# Changes to an antibody Fv at a strand-and-loop site

This site on a non-cytoplasmic protein poses a mixed chemical problem. Its strands and loops place acidic, basic and hydrophobic side chains close together, so a binder must cover greasy patches while accommodating charges and exposed backbone. All structures and shifts in binding described here come from computation, not experiment.

Target: MNYRDFITDCISGGYNVHISVTEKRVHIISEMTSASYPKKEINLDELQAYVYYMNNFGSQITTEGL

Starting Fv: VH: QVQLEQSGAEVKKPGSSVKVSCKASGPSFTSYFISWVRQAPGQGLEWMGRINANNGRTNYAQKFQGRVTFTADKSTATSYMELRSLKSEDTAVYYCARMRVYSDLNAMDVWGLGTTVTVSS VL: DIVMTQSPLSLPVIPGEPASISCRSSQSLPNSDVIRPADWYLQKPGQSPQLLIYLVDIRFSGVPDRFSGSGSGTDFTLTISRVEAEDVGVYYCLQGGQGGTFTFGGGTKLEIK

H: and L: mark the antibody's heavy and light chains, numbered sequentially along each chain; unprefixed residues belong to the target. Initially, the heavy chain meets the loops around Asn16 and Glu31, while CDR-L1 lies along Ser34 to Pro38. Each mutant is compared with the parent sequence, the best design up to that point.

## H:leucine 105 to isoleucine and L:valine 56 to isoleucine

This mutant is predicted to be advantageous and becomes the parent sequence. In CDR-L2, L:Val56 grazes His27, and the larger isoleucine also brushes Arg25 and Ser36. Neither residue at H:105 contacts the target steadily. Extra surface coverage may help, but the two changes are not separated.

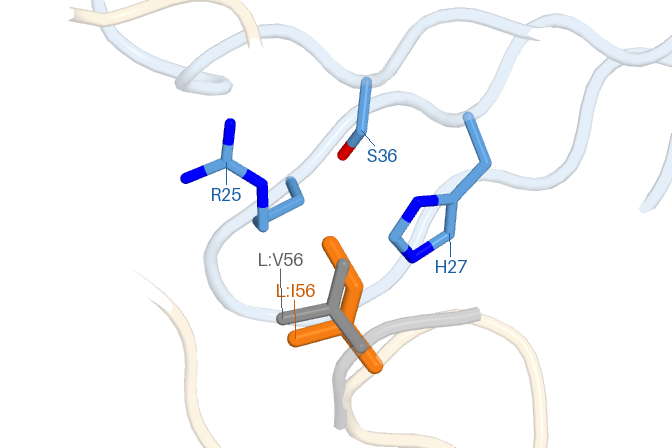
L:valine 56 to isoleucine near Arg25, His27 and Ser36, with the old side chain gray, the new orange and target residues blue. Throughout, dashed lines are the polar contacts of just the one model drawn; the text goes by what most predictions agree on, which may be fewer bonds.

## L:aspartate 33 to asparagine and L:isoleucine 35 to threonine

Predicted affinity falls sharply, and the pair is dropped. In the parent sequence, L:Asp33 hydrogen-bonds through backbone to Arg25 and rests on Pro38 near Glu41, while L:Ile35 lies against Arg25 and pairs with the Ser36 backbone. The mutant cannot be placed reliably, so no contacts explain the loss.

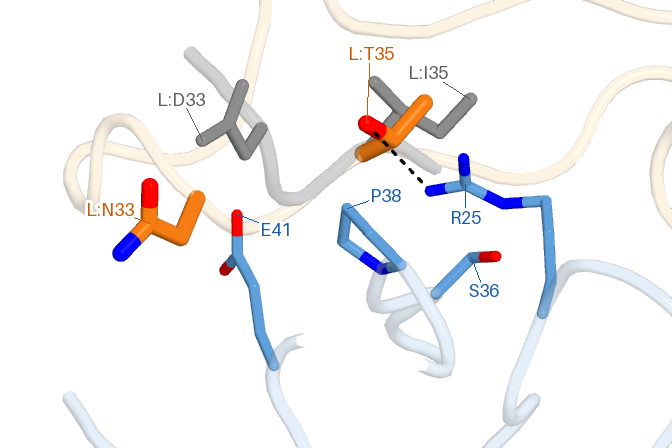
L:aspartate 33 to asparagine and L:isoleucine 35 to threonine, with Arg25, Ser36, Pro38 and Glu41.

## L:isoleucine 58 to glutamate

This single change is computed to be favorable and is kept. Both side chains lie against Thr22, so the contacts leave the gain unexplained. Glutamate may better suit a polar patch while retaining enough length to pack.

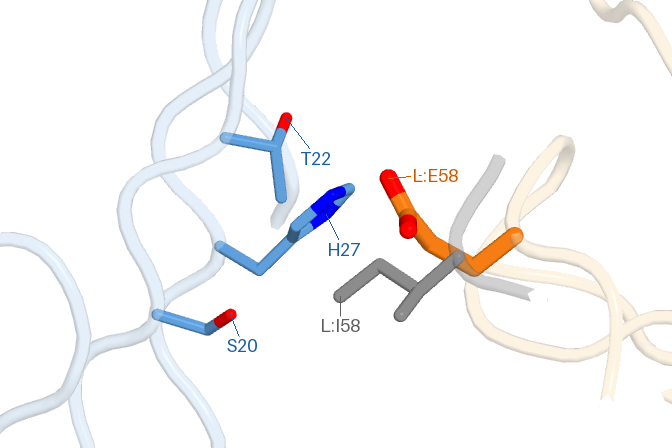
L:isoleucine 58 to glutamate, with Ser20, Thr22 and His27.

## L:leucine 29 to phenylalanine and L:aspartate 33 to asparagine

The mutant scores above the parent sequence and replaces it. L:Leu29 touches only Ala35, whereas phenylalanine also reaches Phe6. L:Asn33 preserves aspartate's contacts but replaces a like-charge approach to Glu41 with a hydrogen bond. Both aromatic packing and relief of repulsion plausibly contribute.

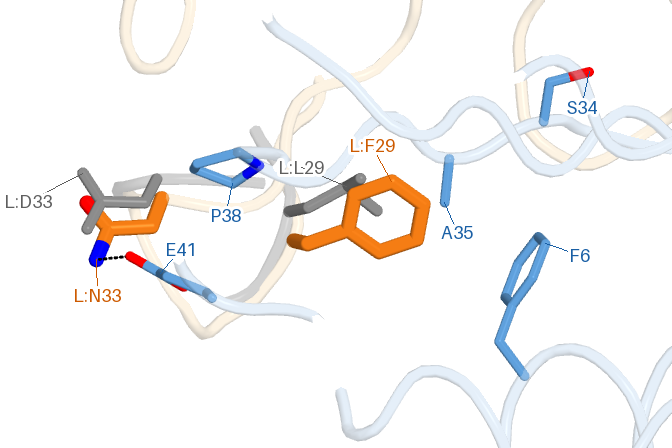
L:leucine 29 to phenylalanine and L:aspartate 33 to asparagine, with Phe6, Ala35 and Glu41.

## L:asparagine 33 to aspartate and L:glutamate 58 to asparagine

These changes are computed to be unfavorable and are discarded. Aspartate gives up the hydrogen bond to Glu41 and again brings two carboxylates together. The shorter L:Asn58 only skims Thr22 and His27, losing glutamate's packing. Either could account for the decline.

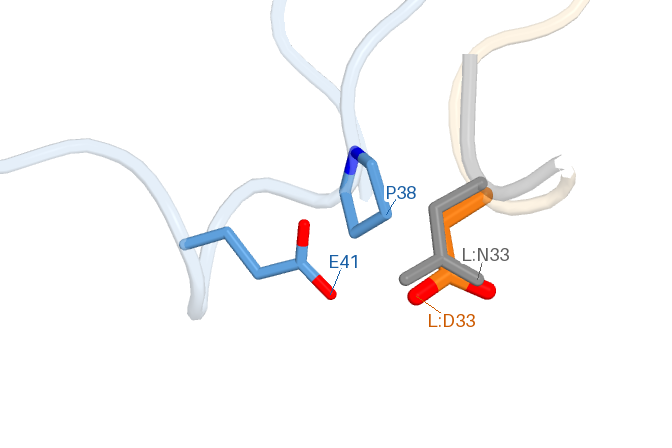
L:asparagine 33 to aspartate, with Pro38 and Glu41.

## H:phenylalanine 33 to tryptophan and L:leucine 55 to tryptophan

Predicted affinity falls, and the parent sequence stands. H:Trp33 adds Met32 to the existing Glu31 contact. L:Trp55 keeps His27 and leaves Ile29, spreading over Arg25 and Ser34 to Ser36 with a hydrogen bond to Ser36. The pose shifts: despite further new contacts, hydrogen bonds from H:Arg50 to Glu31 and H:Asp104 to His18 break. The larger rings appear to displace useful interactions.

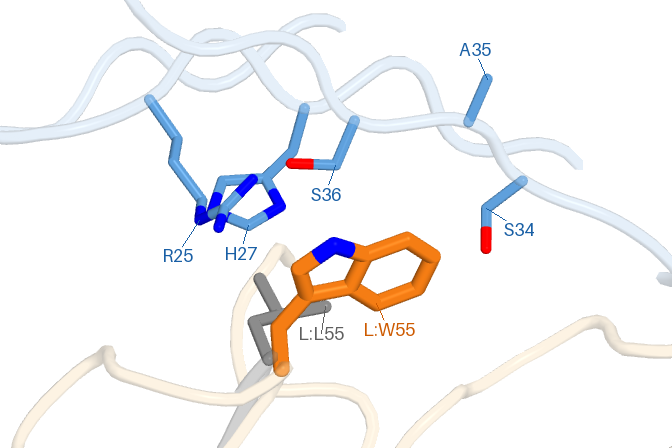
L:leucine 55 to tryptophan, with Arg25, His27 and Ser36, and the old binder overlaid on the new pose.

## H:serine 103 to arginine and L:phenylalanine 29 to leucine

This combination is predicted to be strongly damaging and is rejected. Arginine, like serine, has only marginal contact with His18 and Ile29. Leucine keeps Ala35 but no longer reaches Phe6, and hydrogen bonds from H:Asp104 to His18 and L:Asn33 to Arg25 disappear. Lost aromatic packing and a bulkier CDR-H3 may both matter.

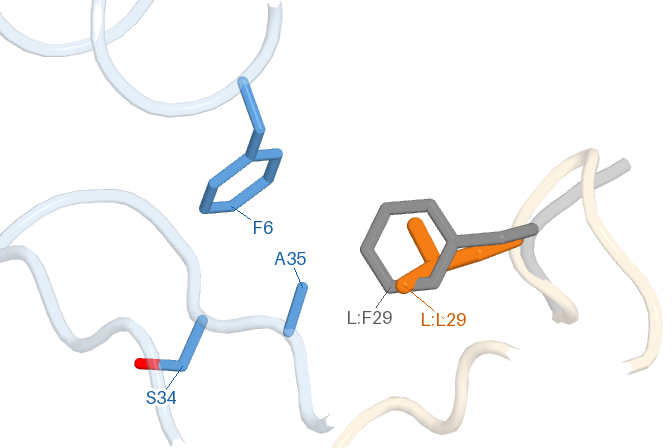
L:phenylalanine 29 to leucine, with Phe6, Ser34 and Ala35.

## H:asparagine 106 to alanine and L:asparagine 33 to valine

The mutant scores far below the parent sequence and is set aside. Alanine retains little of the packing of H:Asn106 on Ile29. L:Val33, unable to hydrogen-bond through its side chain, touches Tyr37 instead of Arg25, Pro38 and Glu41. L:Phe29 also leaves Phe6 and Ala35, suggesting a wider disturbance of CDR-L1.

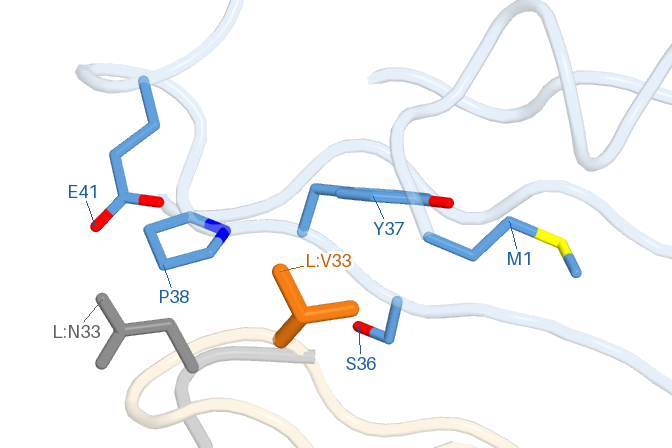
L:asparagine 33 to valine, with Tyr37, Pro38 and Glu41.

## H:methionine 99 to lysine and L:isoleucine 35 to threonine

Predicted affinity rises, and both changes are carried forward. Neither residue at H:99 holds a target contact. Threonine keeps the backbone bond to Ser36 but loses isoleucine's packing on Arg25, which L:Asn33 also releases. L:Val34 gains Ala35, and L:Glu58 hydrogen-bonds to Thr22. These exchanges do not clearly explain the gain. L:Asn33 and L:Thr35 fared poorly together earlier, so their effect evidently depends on the surrounding sequence.

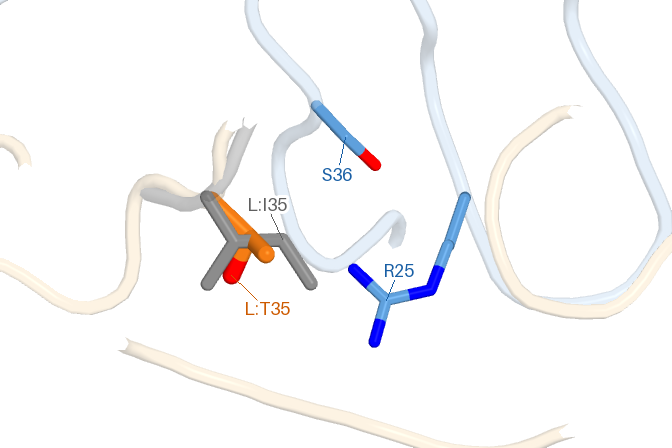
L:isoleucine 35 to threonine, with Arg25 and Ser36.

## H:tyrosine 102 to tryptophan

Tryptophan is computed to be unfavorable, so tyrosine stays. In CDR-H3, H:Tyr102 lies against Asn16, Val17, His18 and Ser30 and hydrogen-bonds to Glu31 and the Asn16 backbone. Tryptophan only packs against Asn16 and Glu31, and H:Asp104 loses its backbone bond to His18. Tyrosine's size and hydroxyl probably fit this polar surface better.

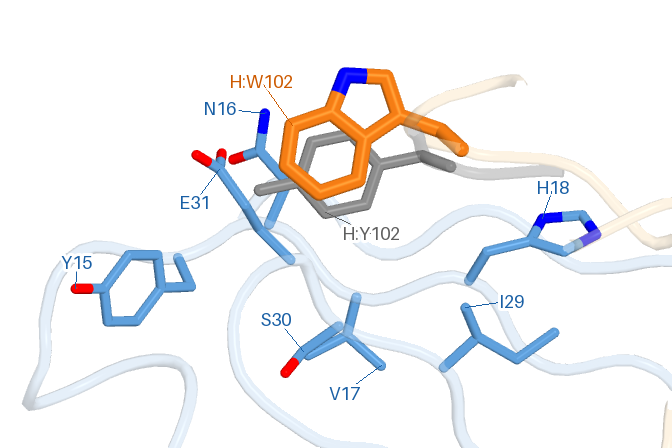
H:tyrosine 102 to tryptophan, with Asn16, His18, Ser30 and Glu31.

## L:phenylalanine 29 to tryptophan and L:isoleucine 56 to leucine

This mutant scores below the parent sequence and is not retained. Tryptophan loses Phe6 and Ala35 and finds no stable partner, whereas leucine meets Arg25 as isoleucine does. The larger ring may not fit where phenylalanine sits, and added CDR-L2 contacts with Arg25 and His27 do not compensate.

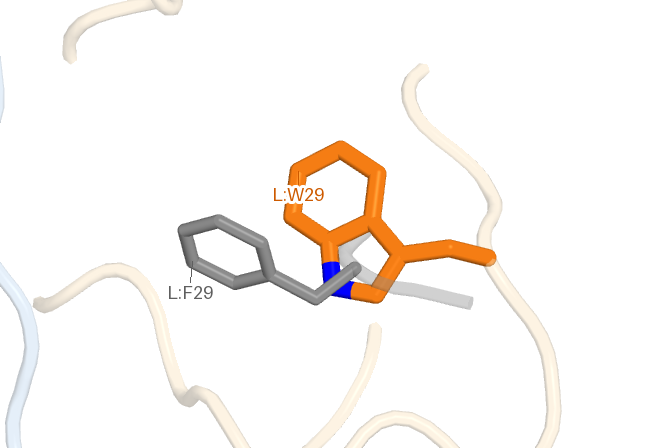
L:phenylalanine 29 to tryptophan, with the old binder overlaid on the new pose and no target residue within drawing range.

## H:isoleucine 105 to leucine and L:valine 34 to proline

The pair is predicted to be advantageous and enters the parent sequence. H:105 regains its original residue, still without a steady contact. Proline keeps valine's packing on Ala35 and Tyr37 and adds Met1, while L:Asn33 trades Glu41 for a backbone-to-backbone bond with Met1. Proline's restricted backbone may hold CDR-L1 in this arrangement.

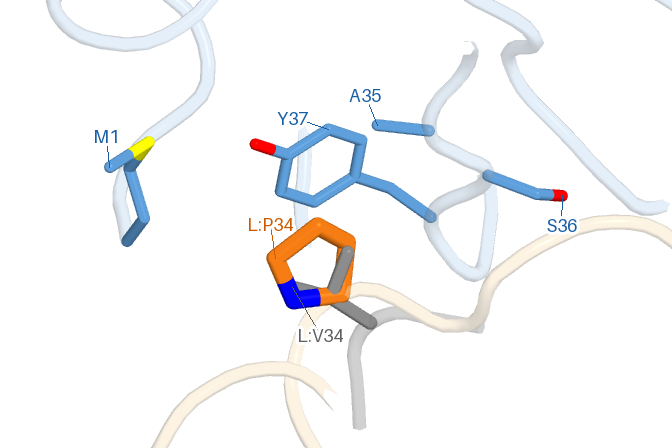
L:valine 34 to proline, with Met1, Ala35 and Tyr37.

## L:asparagine 33 to tryptophan and L:glycine 97 to leucine

Predicted affinity falls steeply, and neither change is kept. L:Trp33 leans on Met1, whose backbone bond passes to L:Ser32, and L:Phe29 loses Phe6 and Ala35. In CDR-L3, leucine approaches Met32 and Thr33 as loosely as glycine does. Added bulk may distort either loop.

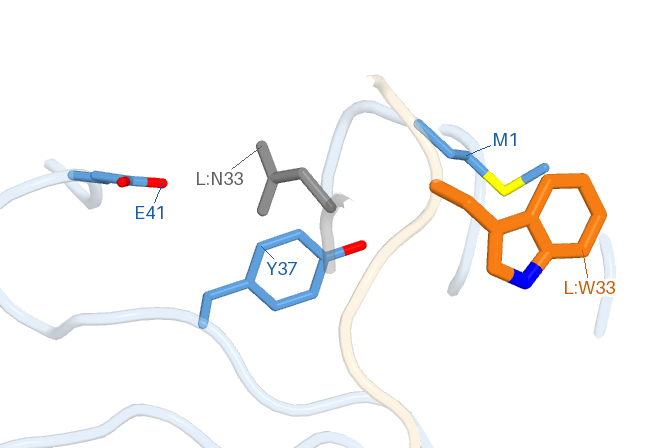
L:asparagine 33 to tryptophan, with Met1, Tyr37 and Glu41.

## H:phenylalanine 33 to arginine and L:proline 34 to leucine

These changes are computed to be highly unfavorable and are dropped. H:Arg33 keeps the packing on Glu31 and adds a salt bridge, while L:Leu34 exchanges Met1 for Tyr50. The pose moves, separating L:Asn33 from Met1, L:Phe29 from Phe6 and H:Asp104 from Glu64. The new charge pair apparently cannot offset this rearrangement.

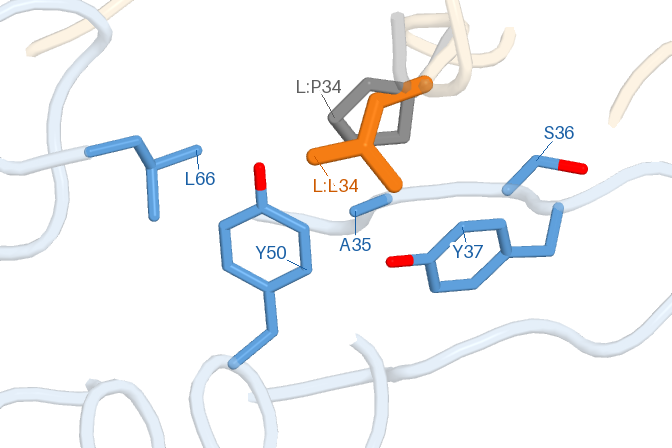
L:proline 34 to leucine, with Ala35, Tyr37 and Tyr50, and the old binder overlaid on the new pose.

## H:serine 103 to valine

Valine is predicted to be damaging, and serine remains. Both merely graze His18 and Ile29, but neighboring H:Tyr102 loses Ser30 and its bond to the Asn16 backbone, gaining a backbone bond to His18. A branched side chain may therefore reshape CDR-H3.

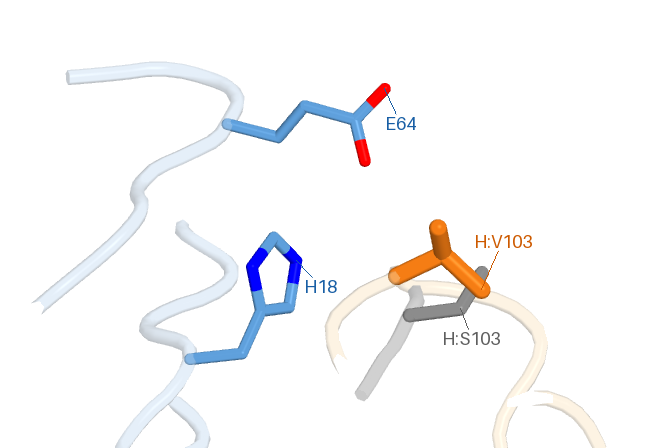
H:serine 103 to valine, with His18 and Glu64.

## L:aspartate 57 to tyrosine and L:glycine 100 to alanine

The mutant scores far below the parent sequence and is discarded. Tyrosine packs against Arg25, which aspartate only brushes, but L:Ile56 loses that contact. Alanine keeps glycine's backbone bond to Met32 and adds packing, while H:Tyr102 loses Ser30 and its Asn16 bond. Crowding, or removing an acid near Lys24 and Arg25, could be responsible.

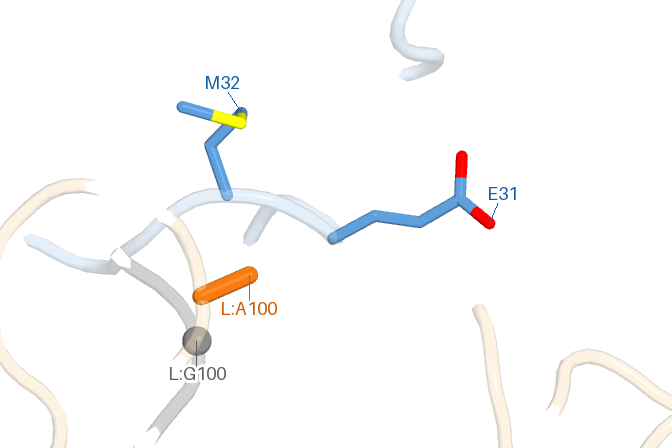
L:glycine 100 to alanine, with Glu31 and Met32.

## L:threonine 35 to glutamate and L:arginine 36 to serine

A large fall in predicted affinity leaves the parent sequence in place. Glutamate preserves the backbone bond to Ser36, but serine loses arginine's hydrogen bond to Thr33 and scarcely reaches Ser34. Bonds to Met1, Asn16 and His18 also break, suggesting that the disturbance spreads across both chains.

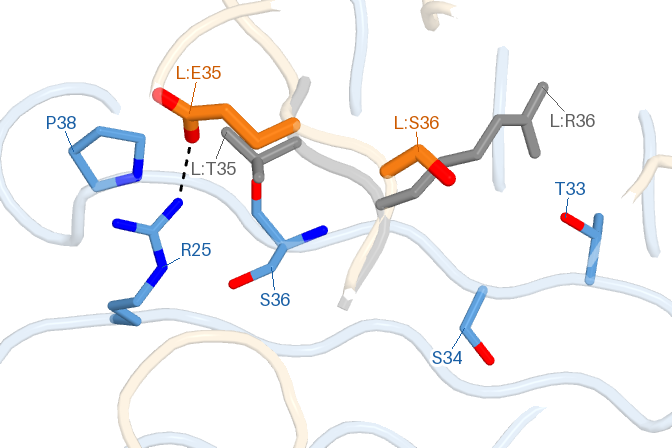
L:threonine 35 to glutamate and L:arginine 36 to serine, with Arg25, Thr33 and Ser36.

## What the target wants from a binder

The best design is the mutant that introduces L:Pro34. It scores far above the start, with a confidently modelled interface, and carries H:Lys99, L:Phe29, L:Asn33, L:Pro34, L:Thr35, L:Ile56 and L:Glu58.

Final Fv: VH: QVQLEQSGAEVKKPGSSVKVSCKASGPSFTSYFISWVRQAPGQGLEWMGRINANNGRTNYAQKFQGRVTFTADKSTATSYMELRSLKSEDTAVYYCARKRVYSDLNAMDVWGLGTTVTVSS VL: DIVMTQSPLSLPVIPGEPASISCRSSQSFPNSNPTRPADWYLQKPGQSPQLLIYLIDERFSGVPDRFSGSGSGTDFTLTISRVEAEDVGVYYCLQGGQGGTFTFGGGTKLEIK

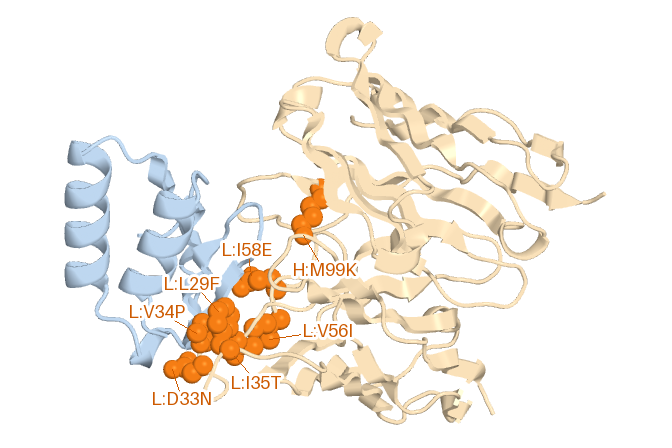
The final complex, with the target pale blue, the binder pale orange and side chains differing from the start as orange spheres.

In CDR-L1, the predictions favor phenylalanine at L:29 against Phe6 and Ala35, neutral asparagine and proline at L:33 and L:34 beside Met1, and arginine at L:36 reaching Thr33. Backbone bonds join L:Thr35 to Ser36 and, in CDR-L3, L:Gly100 to Met32. In CDR-L2, they favor aliphatic residues at L:55 and L:56 over His27, Ile29 and Arg25, and glutamate at L:58 by Thr22.

On the heavy chain, they favor tyrosine at H:102 along Asn16 to His18, with a small serine beside it. H:Asp104 hydrogen-bonds to His18 and Ser20, H:Asn106 covers Ile29, and H:Phe33, H:Arg50 and H:Asn52 engage Glu31.

The predictions argue against an acid facing Glu41 and against bulk that displaces existing contacts: every mutant introducing tryptophan scores below its parent sequence. Only the preferences at L:58, H:102 and H:103 rest on single changes; those drawn from paired changes are less certain.